# Side-chain substitutions in a minibinder against a Synechococcales recombinase

The target was a recombinase from Synechococcales, possibly a single domain of it.

Target sequence: MLDDESEYDKRCQQIRQENAALLGEFSHWLKKAGLGAATIRSHCTNLDFYLNHFLLYADLLTPADGVSCVGEFLGDWFIHKAMWSNKTTVKANATSLKKFYGFMAERGLIKPEEFTSLKQQIKDELPDWLDAVKRYNNPDADLLEDGWPI

Starting minibinder sequence: SVVRKFLKRAGKSSREEAAYMLEDYLKYAKNPPEEDIEALKELLKKYFGFTEEELKKIEEEAAAN

Folding the sequences together gives this model.
């Protein structure tokens, strides 16, 4: 039997390979929907970060697991961990995630109610996520102790 | 600014995490200003001791996809 670290690495690599294949399918799905190449690349770049950096950061979460993690990502992790986070990129990532999980729901990879819940969450919480990234990026906030747990 | 975000994280970052801060910025930021890229590279040299060769490897990894 391989040790726990070796099993962890093998499973992580397997998930990364499956994520790459799924993103290829997503890219094709967007192309069939009529999106241009630059837009498709942008959505896939955003999803590559979500699926491979965020969902695999501490745990080995699959794309299906990730449908319930978007609030933690856009409301906290992305803001603190992505050097490029701002109101524009939060909005762009929210759009990409909605398209990706719509694709997954169409393929039966998540339940329709999970996609409906995600759409409602984005609608309800996006203003709060935009306020959070604005506050984090505000230079005046740096004059106060950065004592927030990470 | 990217310099601010770097400084917020630098005191709690390993050398490996700092390398990912640059690599991810290059890979995922849209049209990053050249001055921000250079500022990050200078901070990595100053606070983590990266050499020009190591920074070049990071840039190559970000471009390789």

All structures and changes in binding described here were predicted by computer, and none was measured in an experiment.

## K to I at position 8 and Y to T at position 25

In the binder's first helix, K8 formed a salt bridge with target D142, lay against target Y136 and hydrogen-bonded to its backbone. Y25, in the second helix, rested on target M83 and W84. Predicted affinity decreased when both were replaced, and the parent sequence was kept. The mutant could not be placed reliably on the target. Losing either the charge or the aromatic ring could have been responsible.

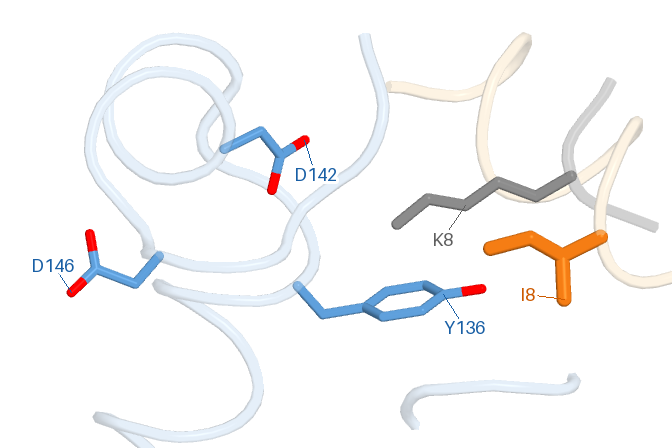
K to I at position 8, with the old side chain in gray, the new one in orange, and target Y136, D142 and D146 in blue. Each close-up shows one of several predicted models, with close polar atoms joined by dashes; some don't hold up in repeat predictions, and the text doesn't count them.

## F to L at position 6 and Y to W at position 25

Binder F6 and Y25 met target M83 from different helices, and Y25 also reached target W84. This mutant ranked far worse than the parent sequence and was dropped. With no dependable model of its complex, one possible explanation was that leucine covered the methionine less well than a phenyl ring had.

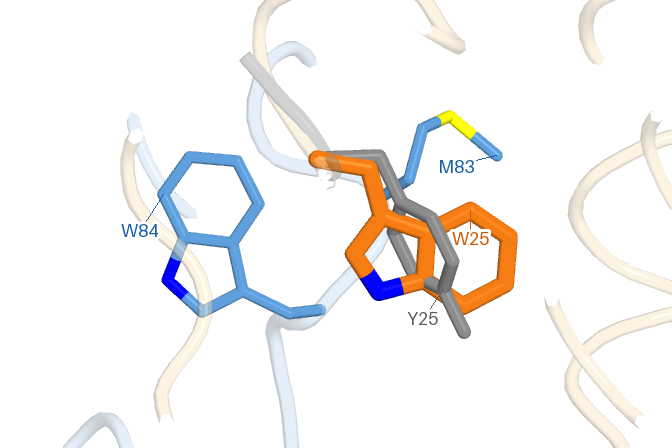
Y to W at position 25, beside target M83 and W84.

## A to L at position 29 and L to V at position 40

A29, in a binder loop, sat against target W84, while L40 in the third helix touched target M83. The modelled interaction got much weaker, so neither substitution was kept. No clear binding arrangement emerged. Leucine may have crowded the tryptophan, or the shorter valine may have left a gap near the methionine.

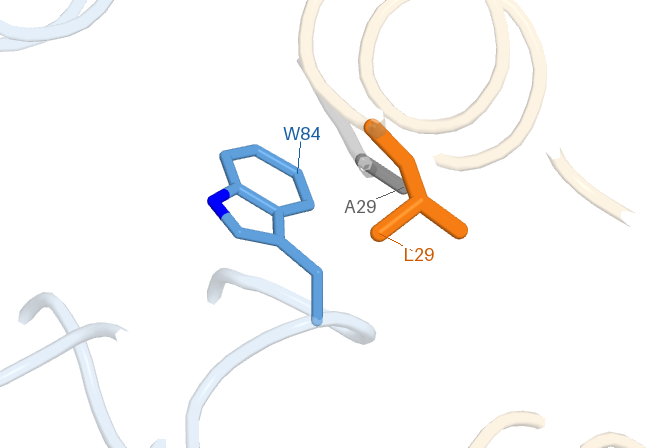
A to L at position 29, next to target W84.

## K to Y at position 5 and A to R at position 29

Binder K5 ran along target M83 and Y136 and hydrogen-bonded to target S85 and N137. Binder A29 adjoined target W84. Predicted affinity fell sharply, and the parent sequence stayed. The new contacts were uncertain, but a rigid tyrosine would probably struggle to reproduce lysine's hydrogen bonds, and arginine needs far more room than alanine.

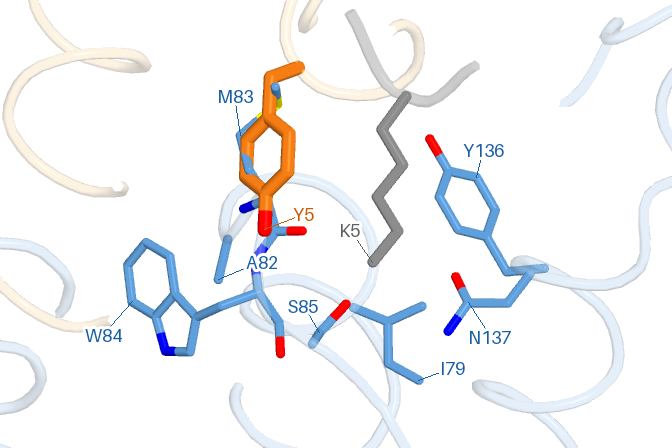
K to Y at position 5, overlaid on the parent complex near target M83, S85, Y136 and N137.

## K to L at position 5 and K to I at position 12

Here the hydrogen-bonding K5 was replaced along with K12, a binder loop residue that had no consistent target contact. The mutant was inferior by the score and was set aside. Its position on the target was unresolved. Leucine's side chain cannot donate hydrogen bonds, which suggested a cost at position 5, although position 12 may have contributed.

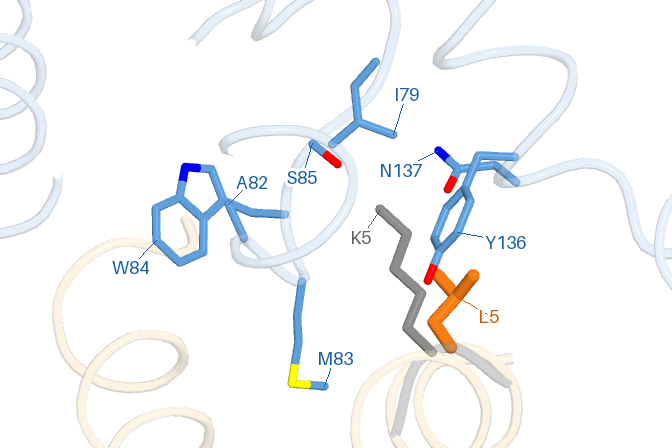
K to L at position 5, among target residues including M83, S85, Y136 and N137.

## Y to D at position 25 and L to F at position 40

Binder Y25 and L40 both contacted target M83, with Y25 also covering target W84. The substitutions greatly weakened the modelled interaction and were discarded. No trustworthy complex was obtained. A carboxylate beside two nonpolar side chains was a plausible cause, as was the added bulk at position 40.

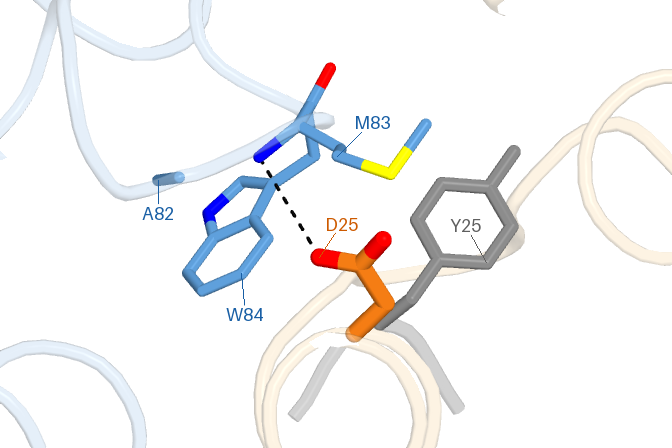
Y to D at position 25, with target A82, M83 and W84.

## Y to W at position 25

This mutant changed only the binder ring lying on target M83 and W84. It ranked about level with the parent sequence, which was retained.

W25 kept both contacts. Elsewhere, binder R9 gained contact with target H80 and hydrogen bonds to the backbone of target I79 and A82. Binder V2 and K5 lost touch with target M83, and binder R4 lost its bond to the target Y136 backbone. Since tryptophan alone was tolerated, the earlier large drop probably came from F to L at position 6, alone or in combination with it.

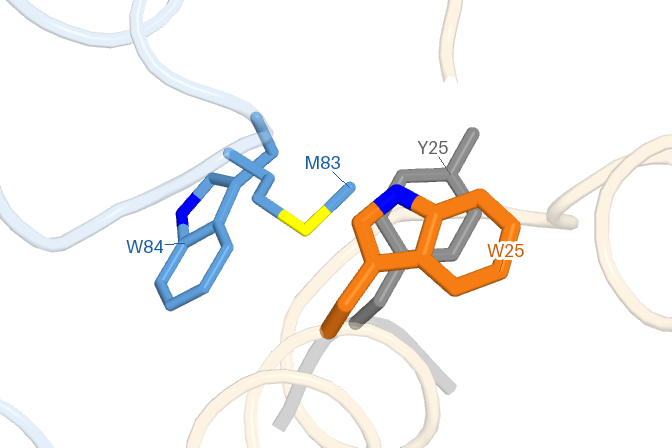
Y to W at position 25, facing target M83 and W84.

## Y to I at position 28

Y28, in the binder's second helix, nestled among target T45, D48, F49, H53 and W84, hydrogen-bonding to D48 and H53. Isoleucine brought a large decrease in predicted affinity and was rejected. The mutant had no well-defined placement. A short, branched hydrocarbon presumably supplied neither the broad ring surface nor the polar tip.

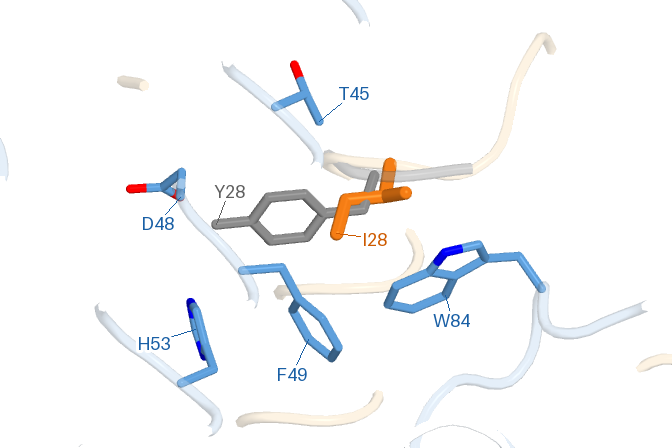
Y to I at position 28, surrounded by target T45, D48, F49, H53 and W84.

## Y to H at position 28

Histidine next replaced the same tyrosine, with its bonds to target D48 and H53. The mutant ranked worse, so Y28 remained. Its contacts could not be assigned with confidence. The loss was smaller than with isoleucine, perhaps because histidine preserved a polar aromatic ring, though one with less reach.

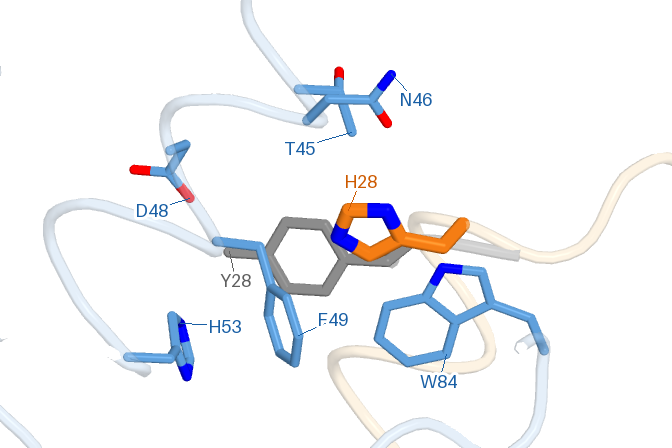
Y to H at position 28, near target D48, F49, H53 and W84.

## Y to R at position 28

Arginine was substituted for the binder ring that lay between target D48, F49, H53 and W84. By the score this mutant was far inferior, and it was not carried forward. The prediction settled on no reliable complex. Arginine can in principle pair with aspartate, but that apparently could not replace tyrosine's fit.

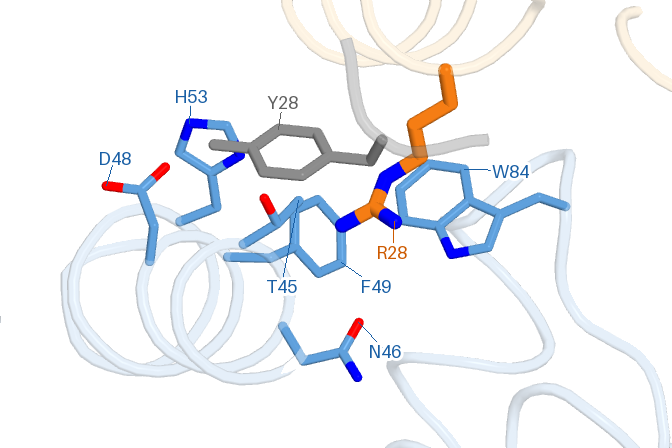
Y to R at position 28, with nearby target D48, F49, H53 and W84.

## K to A at position 27 and Y to R at position 28

Binder K27 only grazed target T45 and D48, both of which its neighbor Y28 contacted closely. The modelled interaction was much weaker than that of the parent sequence, which stood. The binding geometry was again uncertain. Arginine at position 28 had caused a large loss alone, and removing the adjacent positive charge did not rescue it.

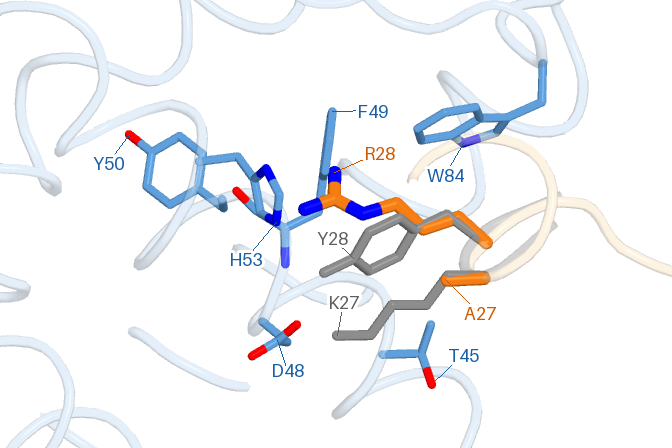
K to A at position 27 and Y to R at position 28, overlaid on the parent complex near target T45, D48, F49 and H53.

## R to Q at position 4 and K to S at position 8

Binder R4 and K8 each formed a salt bridge with target D142 and a hydrogen bond to the target Y136 backbone. R4 also bonded to the backbone of target N137 and N138 and leaned on N137 and P139. Predicted affinity decreased steeply, and the pair was dropped. The mutant could not be positioned with any certainty. Shorter, neutral side chains probably loosened the first helix's hold on this region.

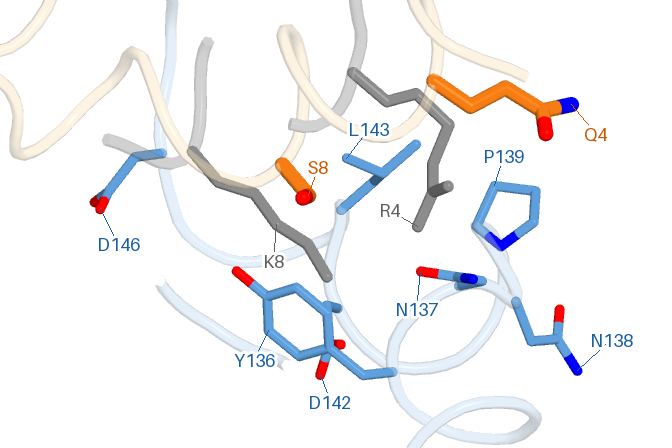
R to Q at position 4 and K to S at position 8, opposite target Y136, N137, P139 and D142.

## G to R at position 11 and D to T at position 24

G11, in a binder loop, made no lasting target contact, while D24 in the second helix lay against target W84. Predicted affinity increased, and this mutant became the parent sequence.

R11 reached target W148 and formed a salt bridge with target D146. T24 touched target F49 as well as W84. Binder K5, R9 and Y20 gained hydrogen bonds, while binder R4 lost its bond to target Y136 and binder L40 parted from target M83. Both the longer reach at position 11 and the removal of a charge beside aromatic rings may have helped, but their effects were not separated.

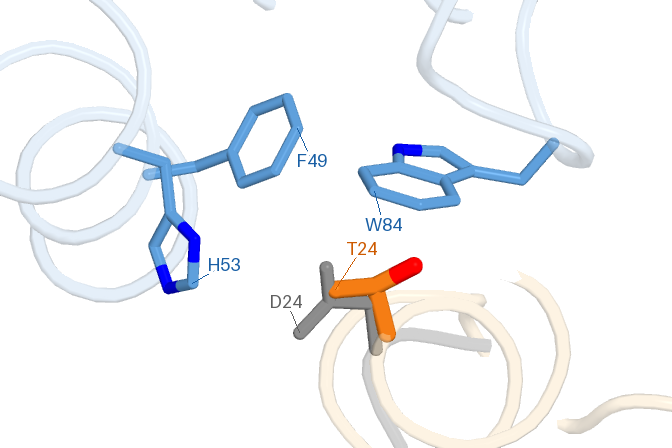
D to T at position 24, alongside target F49, H53 and W84.

## L to Y at position 43 and Y to W at position 47

In the binder's third helix, L43 had no regular target partner and Y47 rested on target W148. The mutant ranked worse than the new parent sequence and was discarded. Neither new ring held a stable contact with the target, so losing the contact with W148 was a likely cause.

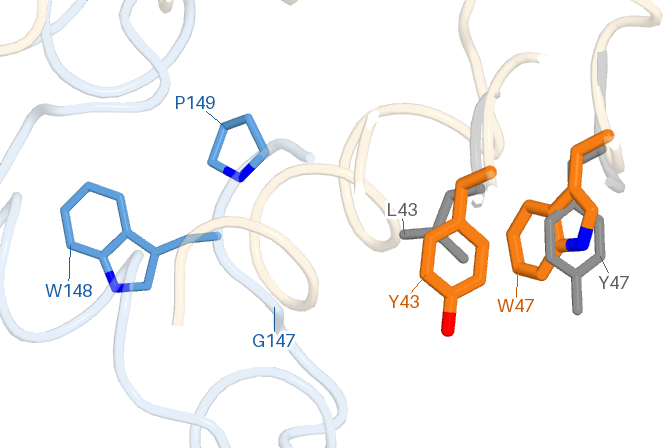
L to Y at position 43 and Y to W at position 47, with target G147, W148 and P149.

## K to R at position 5 and E to Y at position 23

Binder K5 now hydrogen-bonded to the backbone of target I79, A82 and S85 and to the S85 and N137 side chains, while lying along M83 and Y136. Binder E23 had no persistent target contact. The modelled interaction got stronger, and both substitutions entered the parent sequence.

R5 kept all of lysine's partners, and Y23 brushed target H53. Binder L40 regained target M83, while binder R11 lost its salt bridge. Arginine's broad hydrogen-donating head may have suited this cluster of acceptors, but the contacts did not clearly explain the gain or show which substitution produced it.

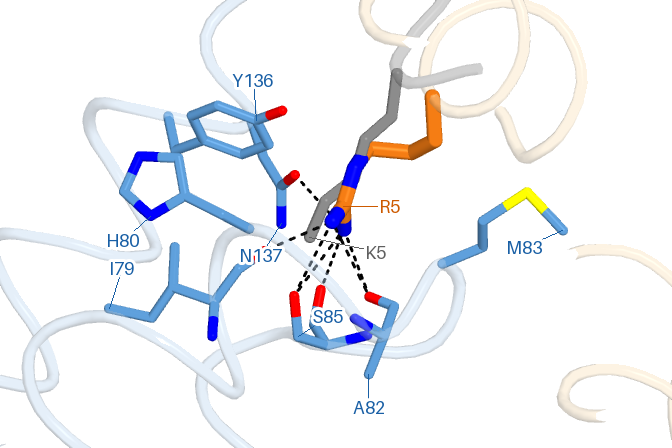
K to R at position 5, amid target I79, A82, M83, S85, Y136 and N137.

## Y to W at position 20

Y20, in the binder's second helix, touched target H53 and hydrogen-bonded to it. The tryptophan mutant was superior by the score and became the parent sequence.

W20 kept a hydrogen bond to H53 and spread across target F49, W77 and K81. Binder E17 also gained a salt bridge with K81. Because this substitution came alone, the improvement could be assigned to it. The larger ring probably covered more of this aromatic patch while still offering a hydrogen-bond donor.

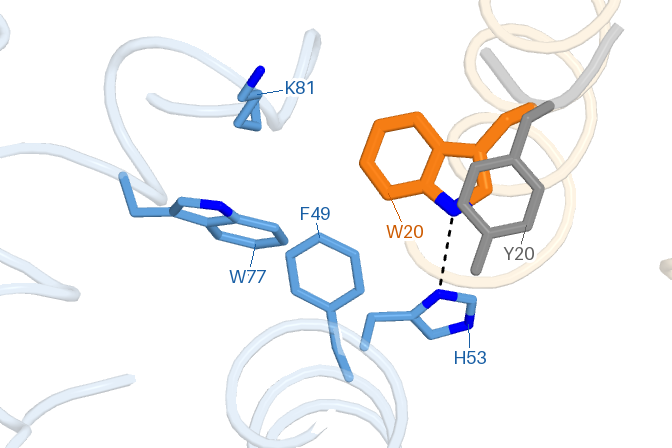
Y to W at position 20, with target F49, H53, W77 and K81.

## R to K at position 15 and E to K at position 16

Neither R15 nor E16, in the binder's second helix, engaged the target consistently. Predicted affinity was essentially unchanged, and the parent sequence was kept. The lysines found no stable partners either, which probably explained why even a charge reversal mattered little. Binder Y25 lost contact with target W84 without an evident cost.

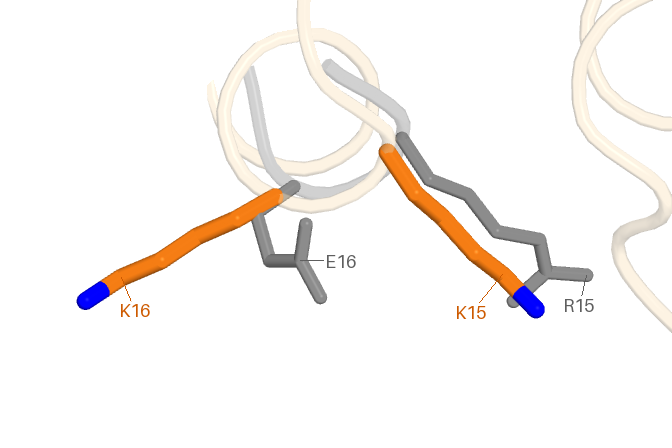
R to K at position 15 and E to K at position 16, with no target residue near enough to show.

## L to F at position 22 and A to G at position 29

Binder L22 made glancing contact with target M83, and binder A29 sat on target W84. The mutant ranked about the same, so neither substitution was adopted. F22 still only skimmed M83, and G29 retained a faint contact with W84. Position 29 seemed to tolerate a smaller residue, at least in this pairing.

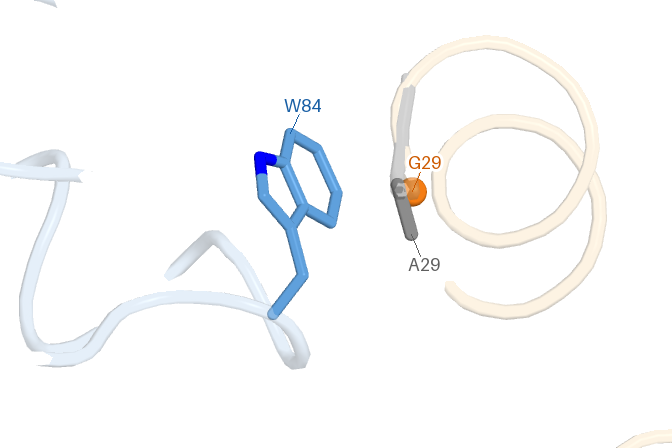
A to G at position 29, beside target W84.

## The final design

The best design overall was the parent sequence produced by Y to W at position 20. It also carried K to R at position 5, G to R at position 11, E to Y at position 23 and D to T at position 24. It ranked far better than the starting design, and its interface was predicted with confidence.

Final sequence: SVVRRFLKRARKSSREEAAWMLYTYLKYAKNPPEEDIEALKELLKKYFGFTEEELKKIEEEAAAN

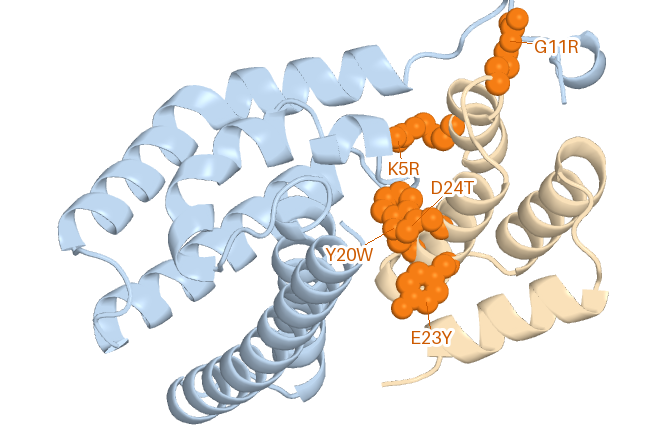
The whole final complex, with the target in pale blue, the binder in pale orange and side chains that differ from the start as orange spheres.

## What this target wants from a binder

The predictions favored large aromatic side chains that could also hydrogen-bond to target H53. The clearest evidence came from binder Y28, which outranked isoleucine, histidine and arginine, and binder W20, which outranked tyrosine.

Around target M83 and W84, they favored a largely nonpolar binder surface that included F6, M21 and L40, with tyrosine or tryptophan at position 25 and a small residue at position 29. Long, positively charged donors were preferred at binder positions 4, 5 and 8, near target S85, Y136 and N137. Binder R11 and Y47 helped cover target W148, and binder T24 bridged target F49 and W84. These preferences were less certain, since they rested mostly on paired substitutions or on contacts alone.

The predictions argued against replacing Y28 and, more tentatively, against removing the ring at position 6 or 25, enlarging position 29, neutralizing position 4, 5 or 8, or giving up the contact between binder Y47 and target W148.